# Fitting a minibinder to intraflagellar transport 88

The helical surface of intraflagellar transport 88 (from Amniota) poses a chemical problem: greasy leucines and phenylalanines lie among lysines, an arginine and polar groups. An 84-residue minibinder must cover the first kind while accommodating the rest.

Target sequence: MGNIYLKQRNYSKAIKFYRMALDQIPSVHKEMRIKIMQNIGITFIKTGQYSDAINSFEHIMSMAPSLKAGFNLILSCFAIGDREKMKKAFQKLIAVPLEIDEDDKYISPSDDPHTNLLIEAIKNDHLRQMERERKAMAEKYIMTAAKLIAPVIEASFAVGYNWL

Starting binder: SSEEEEEILVAILKLLSLEELTEKLKAAIADDDGDEDEIEELKSVIAGRIYDLLENAEDEEERAEIQETQNEFINIVVDEVVLN

A model of the two together, with the target as the first chain:
Amino acid sequence: MGNIYLKQRNYSKAIKFYRMALDQIPSVHKEMRIKIMQNIGITFIKTGQYSDAINSFEHIMSMAPSLKAGFNLILSCFAIGDREKMKKAFQKLIAVPLEIDEDDKYISPSDDPHTNLLIEAIKNDHLRQMERERKAMAEKYIMTAAKLIAPVIEASFAVGYNWL
Amino acid sequence: SSEEEEEILVAILKLLSLEELTEKLKAAIADDDGDEDEIEELKSVIAGRIYDLLENAEDEEERAEIQETQNEFINIVVDEVVLN
Repeated sequence: MGNIYLKQRNYSKAIKFYRMALDQIPSVHKEMRIKIMQNIGITFIKTGQYSDAINSFEHIMSMAPSLKAGFNLILSCFAIGDREKMKKAFQKLIAVPLEIDEDDKYISPSDDPHTNLLIEAIKNDHLRQMERERKAMAEKYIMTAAKLIAPVIEASFAVGYNWL
Repeated sequence: SSEEEEEILVAILKLLSLEELTEKLKAAIADDDGDEDEIEELKSVIAGRIYDLLENAEDEEERAEIQETQNEFINIVVDEVVLN
């Protein structure tokens, strides 16, 4: 329901719904709570409440680092012009582990060699598709973030500021 | 060469106003056959232009106008990168 309000650009109802949902969802459902907290932060971005967005994404990054939360943090810092927060957020973004090494050995072999070859071909094709999608997403987050921060890095370098 | 073509593109984009750059970015994103390299270069040029304009803004009216365009740019980027 909250995602419907966000897509309809009804931001006040979206935030109200998301906060009510967080009150109802037990803390054991960490992934669902993280998704809701991210949507709250995105709504803050869409409404120009960038300081609130920063607080939201800093909290998310402290709990569960992700490319999405790190990117939105950088974007929010860019909006308020906080160069030092942008640098720190970018360092956190590039430190997020990429989940591209999937272990998929759990398909049992059969007695038929042709069946084993087919199973391996299907598994490898599926894994390659998932890996390509994850790499493409990660590249988009990192490259867009790099383009936002580039002027800050270049200005700091020109003044002799030590940047990684 | 591909490097020379990129340099020419960037030089042309730097001649455009911030409003023209923003409209060009929206059009490139909306185009099903849109050039991803152009989209990424537009993001870079717009971000740099906003940075320069805010550094050089001398009064609150000028800063508010730049920030309004920045808000539009940020919403375009969120829609393109995060929500799509």

Each round makes replacements in the template, the best design so far. All structures and outcomes are a model's predictions, not laboratory measurements.

## Round 1: E80V+V82A

In the binder's fourth helix, Glu80 pairs with target Lys140, and Val82 meets target Ile42, Lys68 and Phe71. What do E80V+V82A do?

Result: The predicted effect is negative. Val80 has no lasting partner, while Ala82 keeps target Ile42 and reaches Lys68 through its backbone. Lost charge pairing or reduced packing could be responsible.

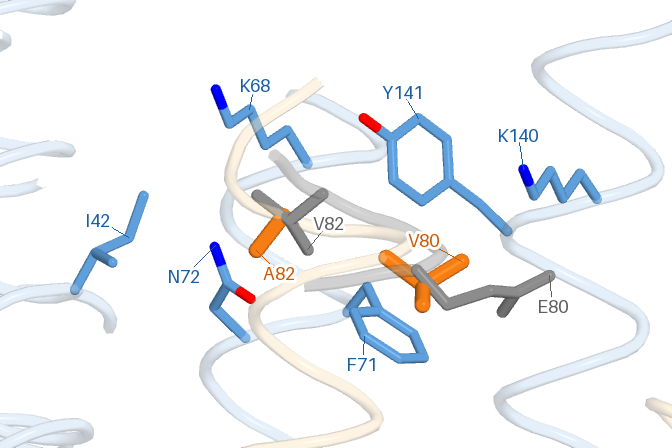
E80V+V82A near target Phe71 and Lys140, with old side chains gray, new ones orange and target residues blue. Dashes in these pictures mark polar contacts in a single prediction; the text goes by what most predictions agree on, which may be fewer bonds.

## Round 2: K43F+E68A

Binder Lys43, in the third helix, hydrogen-bonds to target Thr144; binder Glu68 has no consistent partner. How do K43F+E68A fare?

Result: The modelled interface improves, and this becomes the template. Phe43 rests against target Thr144, Ala68 stays uninvolved, and binder Val77 gains target Leu148. Removing a positive charge near the target's lysines may help.

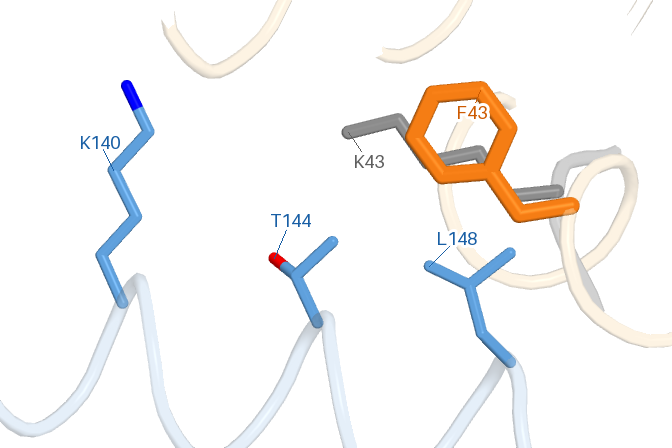
K43F beside target Lys140, Thr144 and Leu148.

## Round 3: Y51E+F73H

Binder Tyr51 hydrogen-bonds to target Arg83 and touches Val152, while binder Phe73 covers target Phe78 and Leu148. What follows from Y51E+F73H?

Result: The pair is predicted to destabilize the complex severely. Glu51 forms a salt bridge with target Arg83, but His73 only grazes Leu148. The charge pair apparently cannot offset the lost aromatic packing.

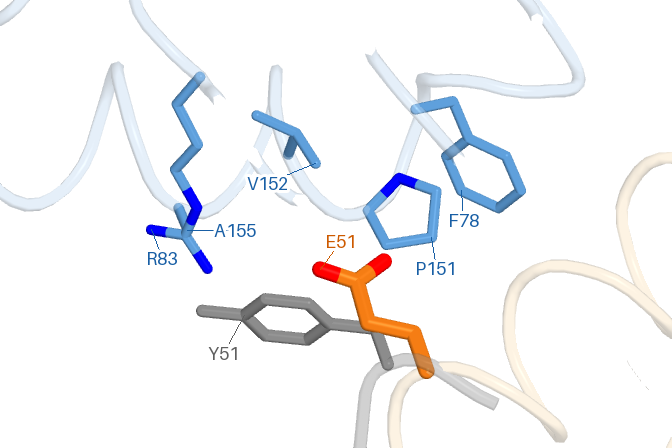
Y51E near target Phe78, Arg83 and Val152.

## Round 4: I74S+V77Y

Binder Ile74 nestles among target Tyr50, Leu75, Phe78 and Ala79, and binder Val77 among target Phe71, Leu75 and Leu148. How does this patch take I74S+V77Y?

Result: The modelled interface deteriorates sharply, and the binder cannot be placed reliably. Serine may leave a hollow, tyrosine may crowd its neighbors, or both.

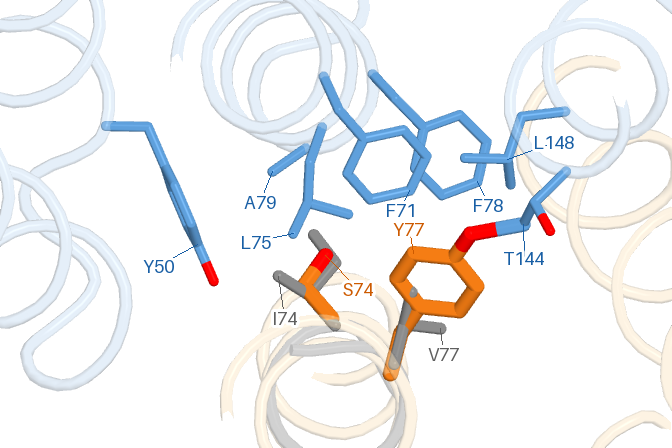
I74S+V77Y with target Phe71, Leu75, Phe78 and Leu148.

## Round 5: V81A+V82F

Binder Val81 touches target Phe71 and Tyr141; binder Val82 touches target Lys68, Phe71 and Asn72. What happens with V81A+V82F?

Result: The modelled interaction gets much weaker. Ala81 keeps only target Phe71, and Phe82 turns to target Lys140 and Tyr141. Shifting bulk along the helix seems to spoil the fit.

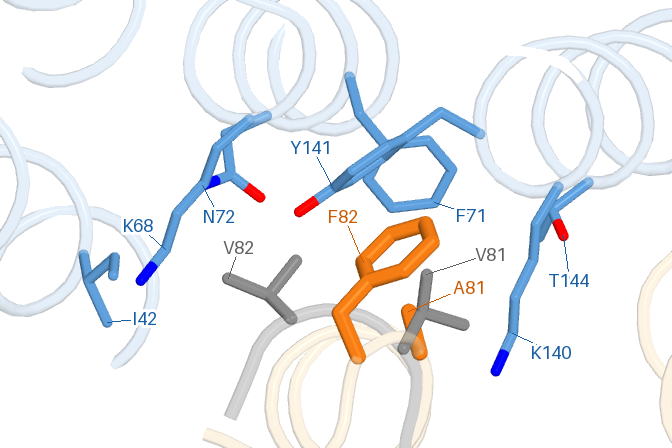
V81A+V82F near target Lys68, Phe71 and Tyr141.

## Round 6: E41F+V77W

Binder Glu41 pairs with target Lys147, and binder Val77 fills the space by target Phe71, Leu75 and Leu148. What is the effect of E41F+V77W?

Result: The pair is predicted to be highly damaging, leaving the binding position uncertain. As in round 4, a large ring at 77 may not fit, though removing the salt bridge could also matter.

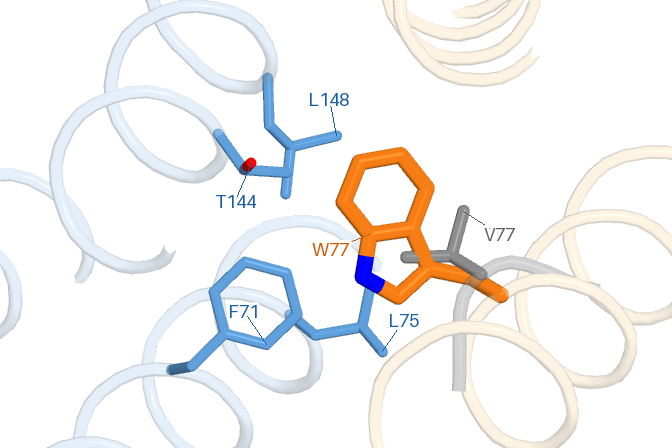
V77W among target Phe71, Leu75 and Leu148.

## Round 7: Q70V+V82Y

Binder Gln70 lies against target Phe78 and Ala79, and binder Val82 against target Lys68, Phe71 and Asn72. Do Q70V+V82Y suit these spots?

Result: The modelled interface deteriorates. Val70 retains only target Ala79; Tyr82 hydrogen-bonds to target Asn72 but misses Phe71. Alanine and phenylalanine at 82 missed that ring too, suggesting that valine's shape matters.

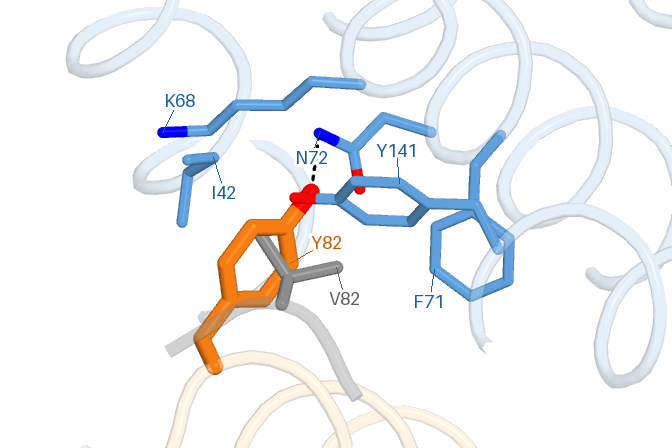
V82Y beside target Lys68, Phe71 and Asn72.

## Round 8: N71Q+D79L

Binder Asn71 hydrogen-bonds to target Tyr50, and binder Asp79 pairs with target Lys46. What comes of N71Q+D79L?

Result: The pair is predicted to stabilize the complex and joins the template. Gln71 keeps its bond to target Tyr50 and adds bonds to the backbone of Ile45 and Gly48, probably through its longer reach. Leu79 finds no regular partner, and binder Tyr51 trades its bond with target Arg83 for one with Phe78's backbone.

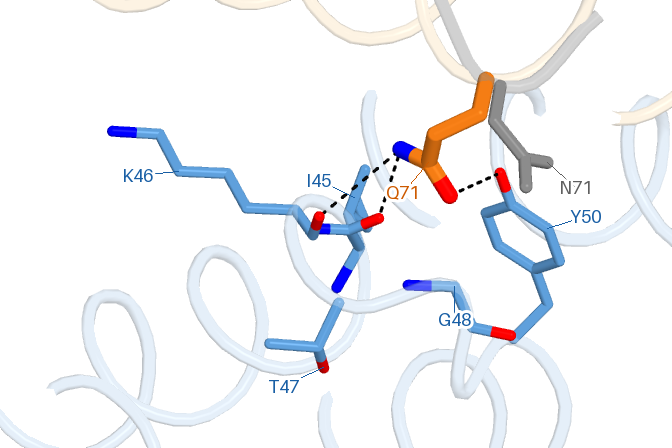
N71Q near target Ile45, Gly48 and Tyr50.

## Round 9: F43Y+Q70K

Binder Phe43 rests on target Thr144, while binder Gln70 now only brushes target Phe78 and Ala79. Where do F43Y+Q70K lead?

Result: The predicted effect is positive, and both carry forward. Tyr43 stays against target Thr144, and Lys70 hydrogen-bonds to the backbone of target Ala79, as does binder Tyr51. These bonds may secure the helix end, though neither replacement is tested alone.

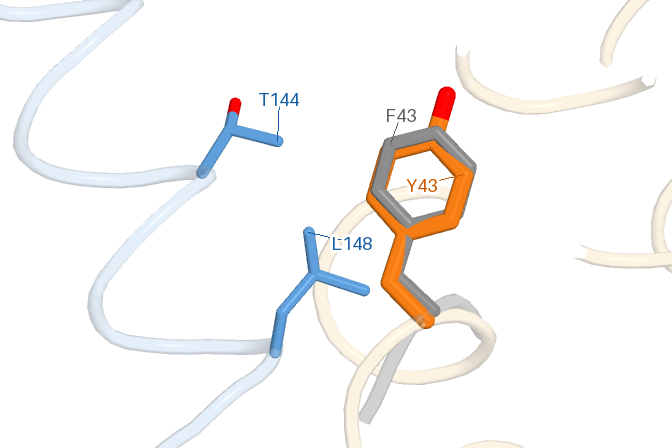
F43Y beside target Thr144 and Leu148.

## Round 10: Y43A+A47F

Binder Tyr43 covers target Thr144, and binder Ala47 sits against target Phe78 and Leu148. What if Y43A+A47F moves the ring one turn along?

Result: The modelled interaction weakens greatly, with no dependable placement. Position 47 may lack room for a ring, and uncovering target Thr144 may add to the cost.

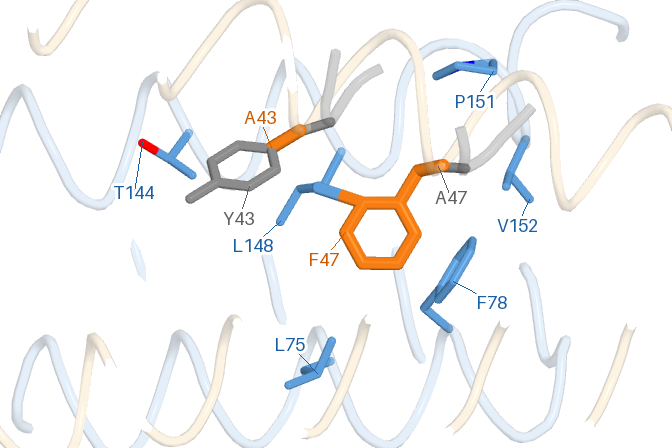
Y43A+A47F near target Phe78, Thr144 and Leu148.

## Round 11: Y51D+I74V

Binder Tyr51 bonds to the target backbone at Phe78, Ala79 and Gly81 and touches Val152. Binder Ile74 sits between target Tyr50, Leu75, Phe78 and Ala79. How do Y51D+I74V perform?

Result: The predicted effect is strongly negative, and no trustworthy arrangement emerges. Valine is only a carbon smaller, but aspartate probably cannot reproduce tyrosine's reach or packing.

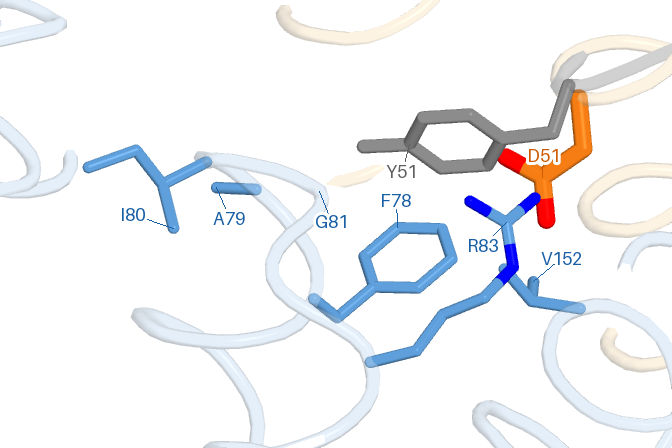
Y51D laid onto the template's pose, near target Phe78, Gly81 and Arg83.

## Round 12: S44Y+Y51M

Binder Ser44 bonds to the backbone of target Lys147, and binder Tyr51 to the backbone around target Ala79. What changes with S44Y+Y51M?

Result: The pair is predicted to destabilize the complex. Tyr44 bonds to target Glu154, and Met51 contacts target Phe78 and Pro151. Both positions give up backbone hydrogen bonds, which the new contacts seemingly do not repay.

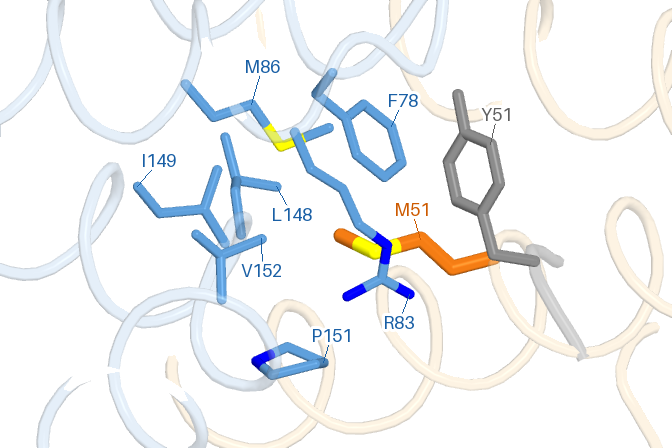
Y51M near target Phe78, Pro151 and Val152.

## Round 13: Y51W+L83K

Binder Tyr51 combines backbone bonds with packing against target Phe78, Gly81 and Val152; binder Leu83 skims target Ile42 and Lys46. What about Y51W+L83K?

Result: The modelled interface deteriorates greatly. Trp51 extends to target Arg83 and Met86 but lacks the backbone bonds. Binder Lys83 lands near target Lys140, so repulsion may contribute.

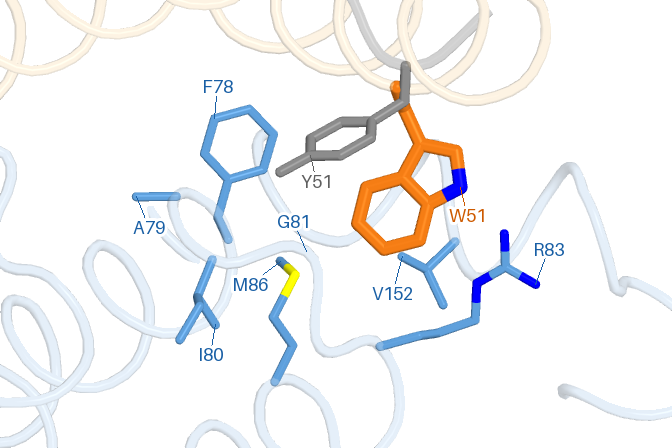
Y51W among target Phe78, Gly81, Arg83 and Met86.

## Round 14: E36I+I74K

Binder Glu36 makes slight contact with target Lys140, while binder Ile74 occupies the patch around target Leu75 and Phe78. How do E36I+I74K play out?

Result: The pair is predicted to be very damaging, and the binder docks differently. Ile36 grazes target Lys147; Lys74 keeps target Phe78 and Ala79 but loses Tyr50 and Leu75. The greasy patch probably resists a buried charge.

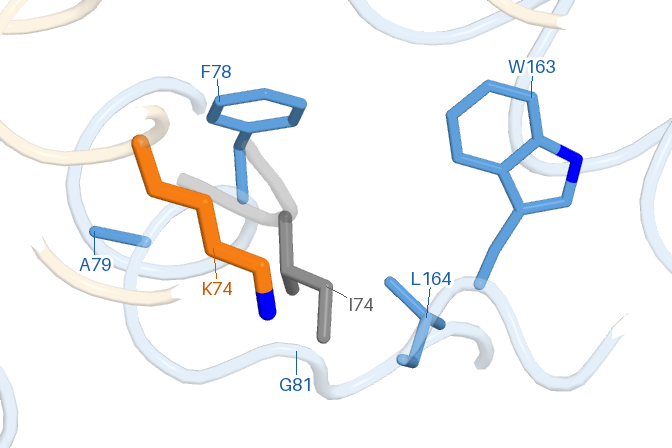
I74K with the old binder laid onto the new pose, near target Phe78 and Ala79.

## Round 15: G48A+I74A

Binder Gly48 lightly touches target Pro151, and binder Ile74 spans target Tyr50, Leu75, Phe78 and Ala79. What do G48A+I74A bring?

Result: The modelled interaction gets far weaker. Ala48 settles against target Pro151, but Ala74 scarcely reaches target Tyr50 and Leu75, and binder Gln71 loses its backbone bonds. An underfilled patch is a likely cause.

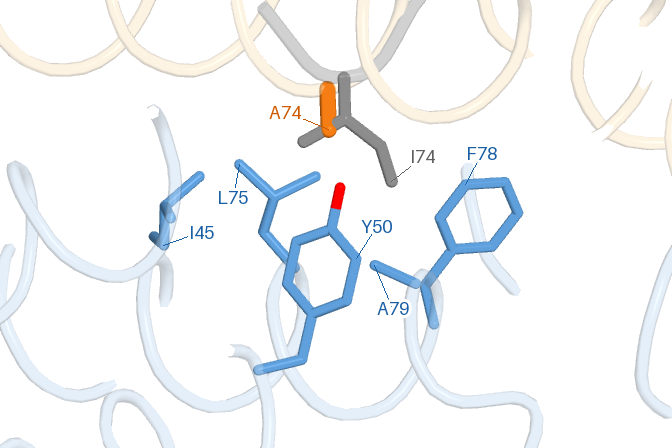
I74A facing target Tyr50, Leu75 and Phe78.

## Round 16: E36Y+K70L

Binder Glu36 brushes target Lys140, and binder Lys70 bonds to the backbone of target Ala79. How does the complex respond to E36Y+K70L?

Result: The predicted effect is negative. Tyr36 bonds to target Thr144, while binder Glu40 loses that partner. Leu70 contacts target Phe78 and Ala79 but, like valine earlier, has no side-chain hydrogen-bond donor, which may matter here.

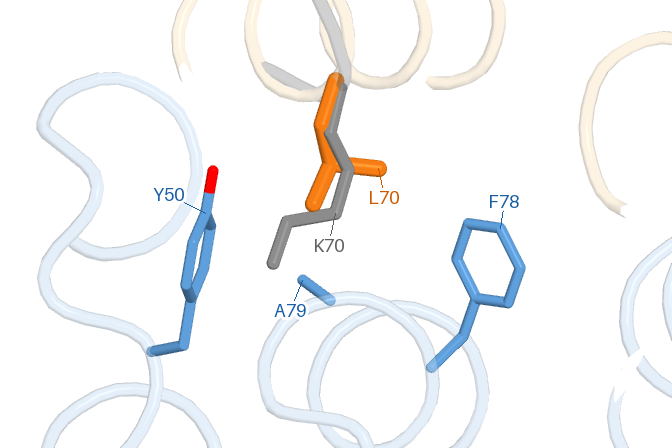
K70L beside target Tyr50, Phe78 and Ala79.

## The final design

The best design is the round 9 template, carrying K43Y+E68A+Q70K+N71Q+D79L. Its modelled interface is confident and greatly improved over the start.

Final binder: SSEEEEEILVAILKLLSLEELTEKLKAAIADDDGDEDEIEELYSVIAGRIYDLLENAEDEEERAEIQATKQEFINIVVLEVVLN

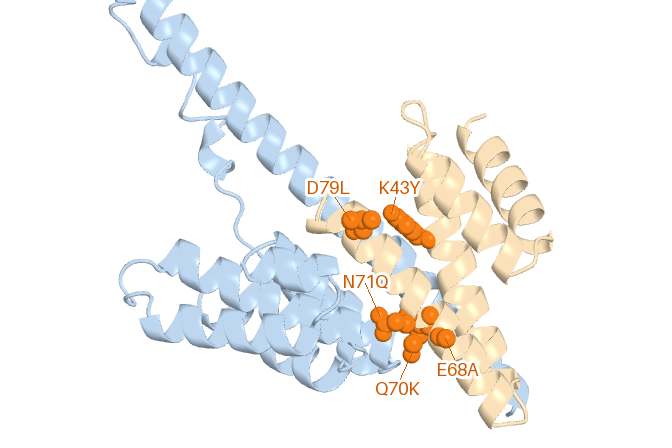
The final complex, with the target pale blue, the binder pale orange and side chains changed from the start as orange spheres.

## What this target wants

Because every replacement comes with a partner, individual preferences remain inferences. The predictions favor a closely fitted hydrophobic center over target Phe71, Leu75, Phe78 and Leu148: binder Ala47, Phe73, Ile74, Val77, Val81 and Val82.

Around it, they favor side chains that bond to the target's backbone: binder Ser44, Tyr51, Lys70 and Gln71. They also favor an aromatic at binder position 43 against target Thr144, with binder Glu40 and Glu41 serving target Thr144 and Lys147.

The predictions argue against large rings at binder positions 47, 77 and 82, smaller or charged residues at 74, and giving up tyrosine at 51. Avoid trading close packing or backbone hydrogen bonds for a salt bridge or extra bulk.